# Fitting a minibinder to very short patch repair endonuclease

A tryptophan, set among other aromatic side chains with a lysine nearby, marked the site on the target, very short patch repair endonuclease from a Chloroflexota bacterium. Nothing was tested at the bench: all structures and effects on binding were computed predictions.

Target sequence: MSSVKSRDTTPELSVRSAIHRMGFRYSLHDRGLAGTPDIVLNRLRKVIFVNGCFWHQHTDCAAADRPKSNREFWDNKLDENIHRDQRNLEILLSDGWDALTVWECEIGNKDKLATKLLGFIDARQELD

Starting minibinder, 63 residues: QPISKRKARILIRILQNVQDEELLKFVFAYIREADPRFVPPTGYETYEEGARLAIAWLREQLQ

Predicted starting complex, target first:
């Protein structure tokens, strides 16, 4: 059996499906953009990152709780990811891109996800 | 204490993004912190195989 199980669908696929259902065109992974965003809306100059809550340290999220053992390793590893994410966001914003982060814990609520995506796509890019 | 289904799902997501053997070993230690009955896999040839074995164990905890 080679089919992908629906419960094992990556968060990226869930977000792409939502955008497709809304009728928006997108490209995947533009290596010329800081952080190689998961989804690129070129005509809108908007990007979407689909981040795991643990690896990218989603604020106030239980899935981002850090291990109690090996703290030096984990703090160094996860803090480095946070700093890299911030640097990439700063580069994108300075280059005129608007960016949204969708966290994996947000994927299960389809209505909330759709609202978040529509709000981002429809927003004017002035202070974002 | 048995690992909760929620924590098992979190750990599966963590394993799905592991990209090297060193990191996999630290994730194994984290899984054991969450459930001391977890026995880290051995004898695998690639870190991807090791991650899949740990995911299989965690998926059994979801049933």
């Amino acid at each position: 059996m080679s089919s992908v199980k629906s419960r094992d669908t990556t968060p990226e696929l869930s977000v792409r499906s939502a955008i497709h259902r809304m009728g928006f065109r997108y490209s995947l992974h533009d290596r010329g953009l800081a952080g190689t965003p998961d989804i690129v809306l070129n005509r809108l100059r908007k990007v979407i990152f689909v981040n795991g809550c643990f690896w990218h340290q989603h604020t106030d999220c239980a899935a981002a709780d850090r291990p109690k053992s090996n703290r030096e390793f984990w703090d160094n590893k996860l803090d480095e990811n946070i700093h890299r994410d911030q640097r990439n966001l700063e580069i994108l914003l300075s280059d005129g891109w608007d960016a949204l982060t969708v966290w994996e814990c947000e994927i299960g609520n389809k209505d909330k996800l759709a609202t978040k995506l529509l709000g981002f796509i429809d927003a004017r890019q002035e202070l974002d | 204490q048995p690992i909760s289904k929620r924590k098992a799902r979190i750990l599966i997501r963590i394993l799905q993004n592991v990209q090297d053997e060193e990191l996999l070993k630290f994730v194994f230690a984290y899984i054991r912190e969450a459930d001391p009955r977890f026995v880290p896999p051995t004898g695998y040839e690639t870190y991807e195989e090791g991650a899949r074995l740990a995911i299989a164990w965690l998926r059994e905890q979801l049933q």

That tryptophan, Trp55, formed an aromatic patch with the target's Phe54, Phe73 and Trp74, bordered by Lys77. The binder's first and second helices met this patch, and the second also reached a target loop spanning Asp65 to Ser69. At each step, a script made one or more swaps in the best design so far.

## The aromatic patch

The first step was Leu23His, in the binder's second helix, where leucine had rested against the target's Trp55, Phe73, Trp74 and Lys77. The takeaway for Leu23His was that predicted binding deteriorated sharply, and the swap was dropped. The binder could no longer be placed reliably. Perhaps the rigid, polar ring gave up leucine's fit without supplying a compensating interaction.

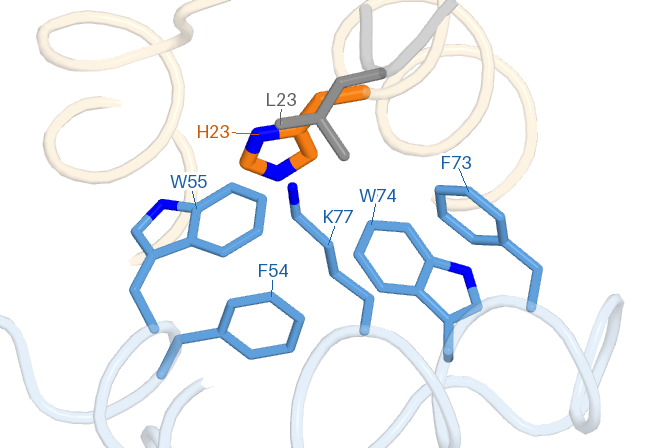
Leu23His is laid onto the earlier pose, with the old side chain gray, the new one orange, and target Phe54, Trp55, Phe73, Trp74 and Lys77 blue. The close-ups each come from a single predicted structure, whose polar contacts are dashed; some don't hold up in repeat predictions, and the text doesn't count them.

One turn along, Val27Phe replaced a binder valine that nestled against the target's Trp55 and Trp74. In the prediction, Val27Phe left the binder holding the target far less tightly, so valine stayed. No dependable arrangement emerged. Aromatic rings often pack well together, but this space was probably too small for another.

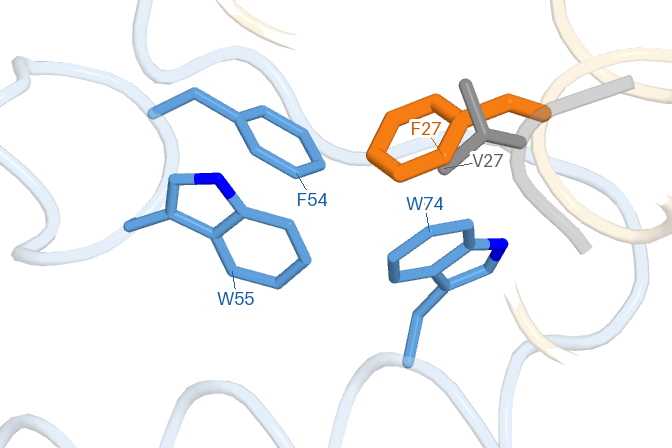
Val27Phe is shown with target Phe54, Trp55 and Trp74.

The next step paired Asn17Lys with Leu23Asn. The binder's Asn17, in the first helix, had touched target Trp55, while its Leu23 lay across the patch. Carrying both swaps, the modelled complex appeared much less stable than the best design so far, and neither was kept. Its geometry was uncertain. Asparagine may have been too short and polar to replace leucine, though the new lysine could also have been responsible.

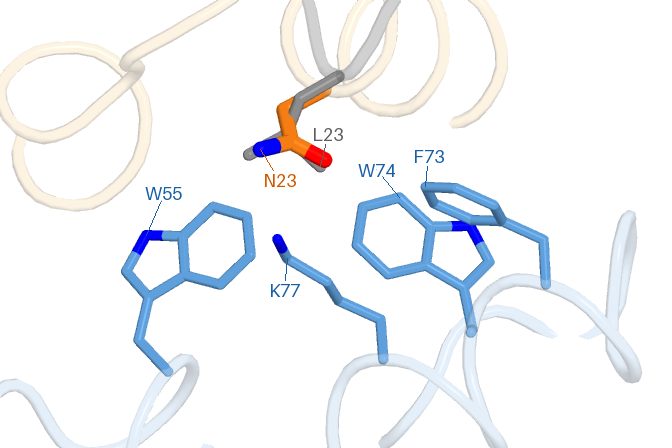
Leu23Asn is overlaid on the earlier pose beside target Trp55, Phe73, Trp74 and Lys77.

## The patch and its flanks

Arg13Val came with Ala29His. In the binder's first helix, Arg13 had leaned on target Pro11 and formed a salt bridge, a pairing of opposite charges, with target Glu104; in the second, Ala29 only grazed target Asn70. There was reason to expect that the pair made binding much weaker, and it was discarded. No trustworthy complex resulted. Valine cannot hydrogen-bond to glutamate through its side chain and histidine adds bulk, so either might have hurt.

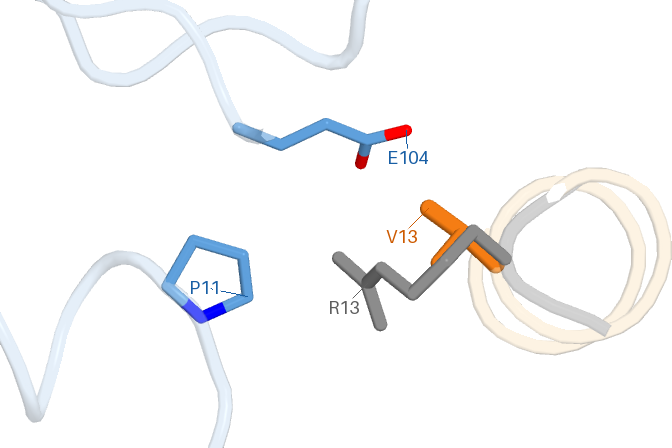
Arg13Val is superimposed on the earlier pose near target Pro11 and Glu104.

Arg13Ser changed the same arginine, together with Phe26Gly, which removed a second-helix ring lying against the target's Asn70, Phe73 and Trp74. Judged against the best design so far, the pair conferred improved predicted binding, and both were carried forward.

The binder's Ser13 hydrogen-bonded to target Glu104, while its Gly26 scarcely reached the patch. Binder Val18 now met target Trp55, and binder Glu22 gained packing on target Phe73 and a salt bridge to Lys77. Meanwhile, the binder's Leu23 and Tyr30 lost touch with target Trp74 and Phe54, respectively. Smaller side chains may have let the helices settle differently, but neither swap could be credited alone.

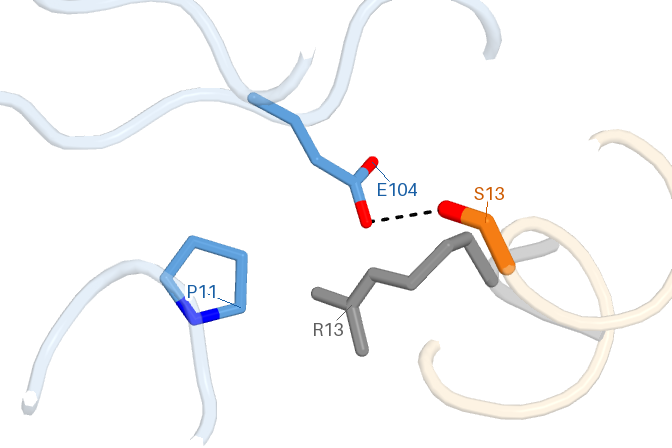
Arg13Ser is shown with target Pro11 and Glu104.

Val27Gln returned to the binder valine beside the target's Trp55 and Trp74. The takeaway was a steep decline in predicted binding, and valine was retained. The variant had no convincing placement. Since glutamine and phenylalanine differ in polarity but are both larger than valine, limited room was a plausible common explanation.

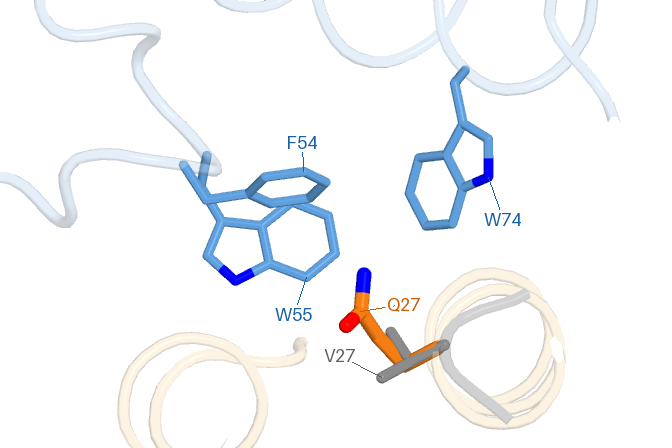
Val27Gln appears beside target Phe54, Trp55 and Trp74.

## The target's N-terminal segment and the binder's first helix

Ala51Gly removed a methyl group in the binder's third helix that had touched target Val4. Probably, going by the model, this left the binder attached less tightly, so alanine remained. Glycine made no consistent contact, the binder shifted, and its Glu48 also parted from target Val4. Lost packing or glycine's tendency to loosen helices could have accounted for this.

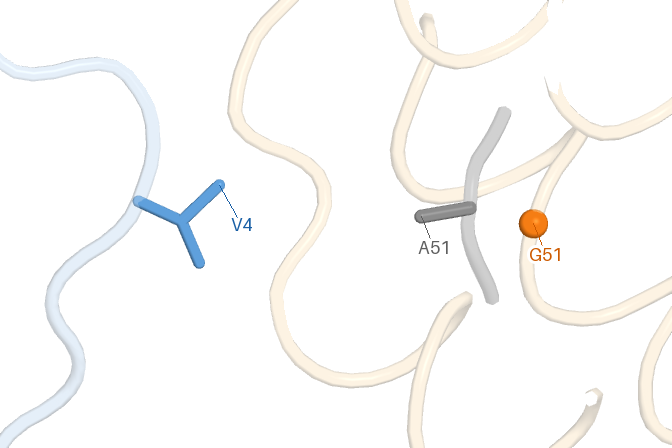
Ala51Gly is shown next to target Val4.

Arg6Glu and Gln16Ser both altered the binder's first helix, where Arg6 had brushed target Ala62 and Gln16 had skimmed target Val4 and Ser6. With these swaps, the computed complex appeared about as stable as the best design so far, and they were not adopted. The new glutamate still brushed target Ala62, and the serine lightly met target Val4 and Lys5. Such marginal positions seemed tolerant, even of a charge reversal.

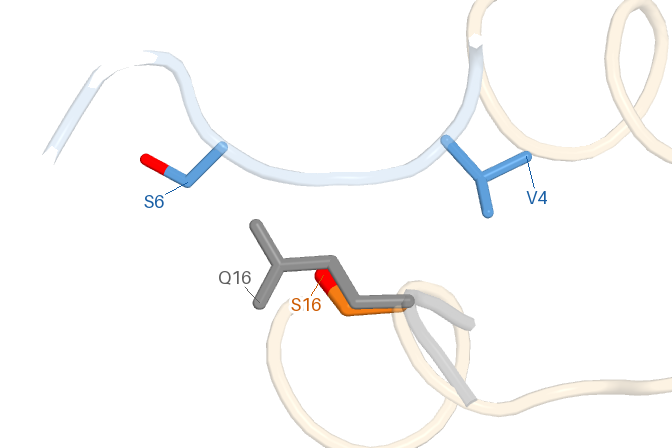
Gln16Ser is drawn with target Val4 and Ser6.

Ile14Val was combined with Arg59Leu. The binder's Ile14 had packed against target Phe54 and Trp55, with a backbone hydrogen bond to the latter; its third-helix Arg59 had no lasting target contact. There was reason to expect weaker binding, and the pair was set aside. Valine preserved isoleucine's contacts, and leucine stayed clear of the target. However, the binder moved, its Tyr30 regaining target Phe54 and its Glu48 losing target Val4. Valine may have filled the space less well, though an indirect effect of Arg59Leu remained possible.

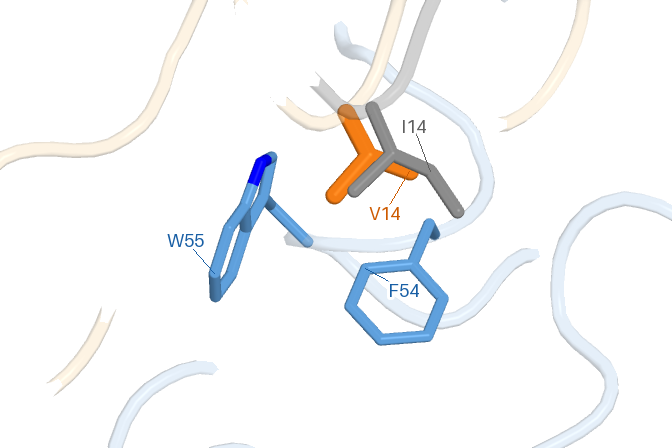
Ile14Val is shown against target Phe54 and Trp55.

## The binder's glutamates along the interface

Glu22Asp shortened the second-helix residue that touched target Phe73 and paired with Lys77, while Ala51Arg enlarged the binder alanine beside target Val4. Compared with the best design so far, the pair conferred greatly diminished binding in the model and was dropped. No reliable contacts could be read. Aspartate might have fallen short of the lysine, or arginine might have crowded the valine.

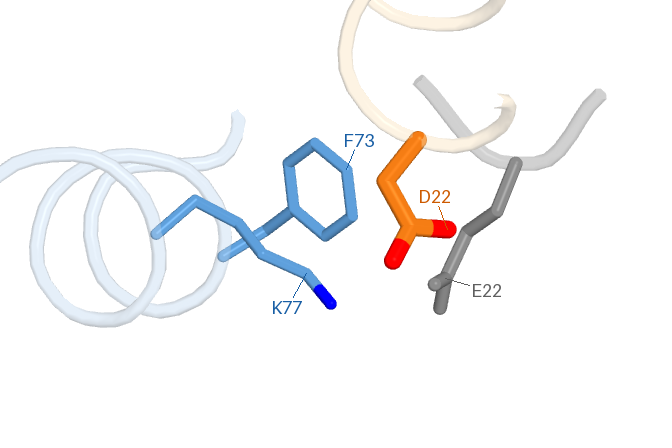
Glu22Asp is laid onto the earlier pose beside target Phe73 and Lys77.

Glu33Thr changed a second-helix residue facing the target loop. The glutamate had lain against target Pro67 and Lys68, hydrogen-bonding to the backbone of Lys68 and Ser69 and to the Ser69 side chain. Here the takeaway was that predicted binding fell markedly, so glutamate stayed. Threonine retained only hydrogen bonding to target Ser69, and binder Tyr30 lost its bond to the backbone of target Asp65. Gripping this loop probably depended on a long side chain able to accept hydrogen bonds from backbone NH groups.

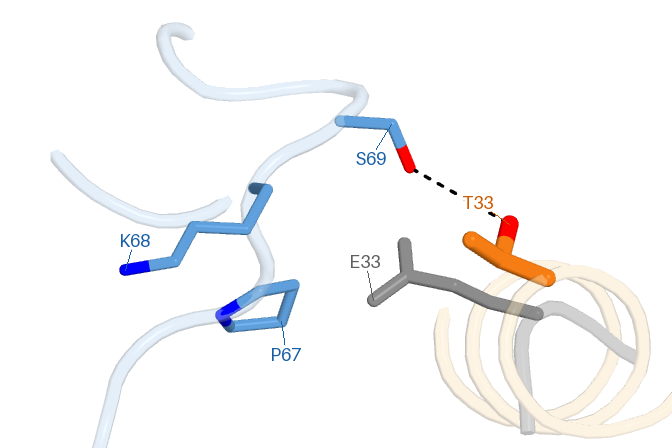
Glu33Thr appears with target Pro67, Lys68 and Ser69.

Glu48Gln neutralized a third-helix binder residue that rested on target Val4. The swap probably left the binder holding on far less tightly, according to the prediction, and was not kept. The complex had no well-defined arrangement. Contact with a valine did not explain so large an effect from a similarly sized side chain, although the charge may have mattered at longer range.

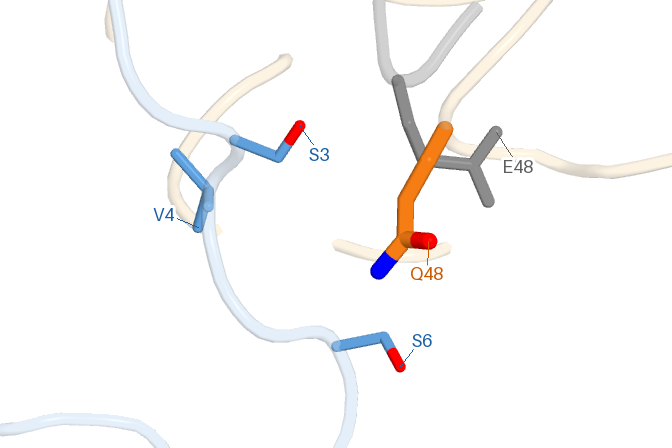
Glu48Gln is shown with target Ser3, Val4 and Ser6.

## Around the target's Trp55 and Lys77

Leu23Glu put a negative charge where the binder's leucine now touched target Trp55, Phe73 and Lys77. Carrying Leu23Glu, the modelled complex appeared more stable than the best design so far, and the swap was adopted. Glutamate packed against target Trp55 and Lys77 and formed a salt bridge with that lysine, although binder Val18 lost contact with the tryptophan. Its methylene groups likely preserved some packing while its tip added a charge pairing unavailable to histidine or asparagine. Those earlier swaps, however, had been made with binder Phe26 still present.

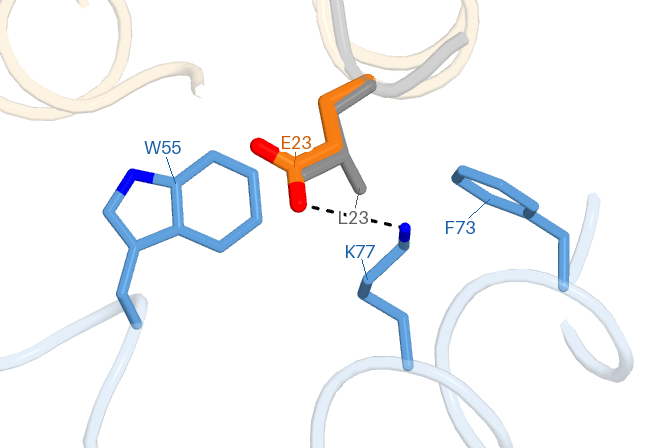
Leu23Glu is drawn among target Trp55, Phe73 and Lys77.

Glu23Gln then neutralized that partner of target Lys77, while Glu48Asp shortened the binder side chain on target Val4. There were grounds to expect that the pair weakened binding, and both glutamates stayed. Binder Gln23 touched only target Trp55, while binder Asp48 formed a salt bridge with target Lys5. The binder's Val27 and Ala51 lost target Trp74 and Val4, respectively. The new bridge apparently failed to offset these losses, which could not be assigned to one swap.

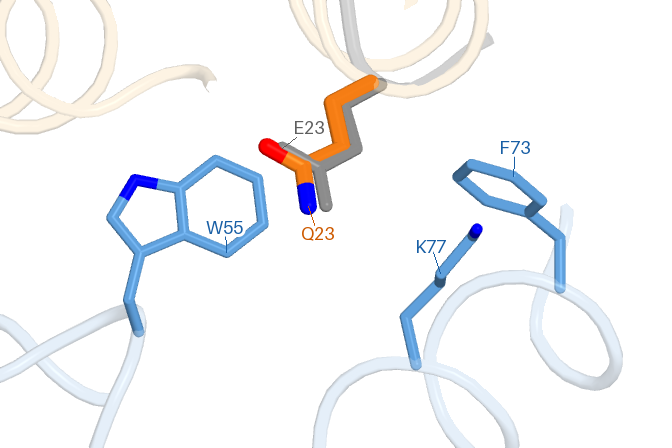
Glu23Gln is shown with target Trp55, Phe73 and Lys77.

Asn17Gln lengthened a first-helix binder residue that, by this stage, hydrogen-bonded to target Lys5 as well as touching Trp55. Judged against the best design so far, it conferred better predicted binding and was carried forward. Glutamine stayed on the tryptophan without the hydrogen bond, and binder Ala51 lost target Val4. These contacts did not explain the gain, though the extra methylene may have allowed a more comfortable fit.

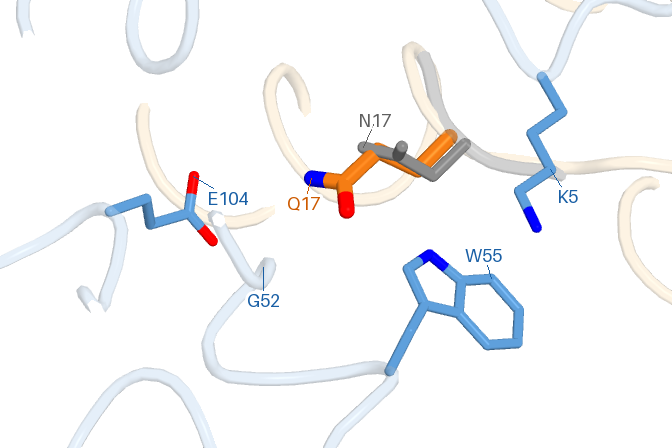
Asn17Gln appears with target Lys5, Gly52, Trp55 and Glu104.

Glu23Lys reversed the charge of the binder residue that lay on target Trp55 and paired with Lys77. The takeaway for Glu23Lys was that predicted binding deteriorated, so glutamate was retained. Lysine kept only the tryptophan contact, the binder shifted, and its Glu33 slipped off target Pro67. Replacing attraction to target Lys77 with repulsion was the likely cause.

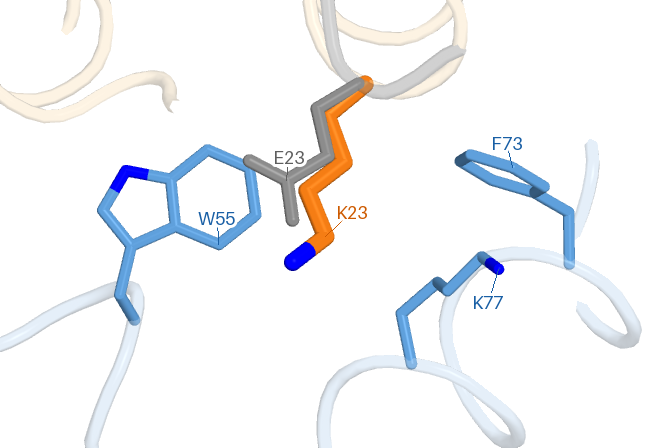
Glu23Lys is shown beside target Trp55, Phe73 and Lys77.

## The whole interface

The best design overall carried Arg13Ser, Asn17Gln, Leu23Glu and Phe26Gly. It was predicted to bind far better than the start, and its interface was modelled with confidence.

Final sequence: QPISKRKARILISILQQVQDEEELKGVFAYIREADPRFVPPTGYETYEEGARLAIAWLREQLQ

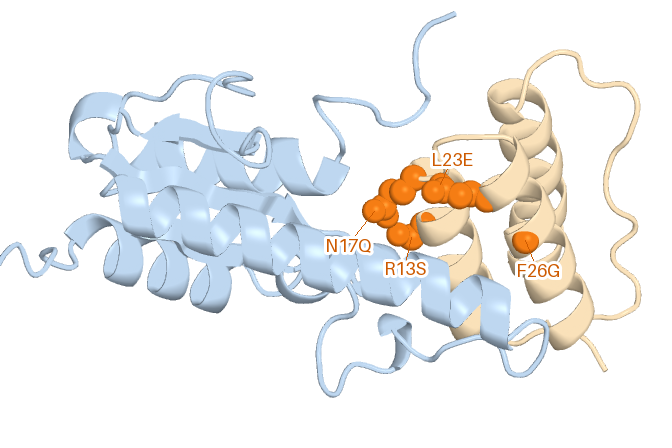
The final complex shows the target in pale blue and the binder in pale orange, with side chains that differ from the start as orange spheres.

The predictions favored closely fitted packing around target Trp55, supplied by the binder's hydrophobic Ile14, Val18 and compact Val27, along with Gln17. Binder Ile10 added packing on target Ala63. Around this center they favored polar partners with suitable reach: binder Glu22 and Glu23 for target Lys77, and binder Tyr30 and Glu33 for the target loop's backbone. Binder Ser13, bonded to target Glu104, and Gly26 were supported only as a pair.

On the binder, the predictions argued against larger side chains at position 27, histidine or lysine at 23, threonine in place of the long Glu33, neutralizing Glu48, and glycine at 51. Overall, they favored snug nonpolar contact on the target's aromatic rings, with long acidic side chains reaching the lysine and loop beside them.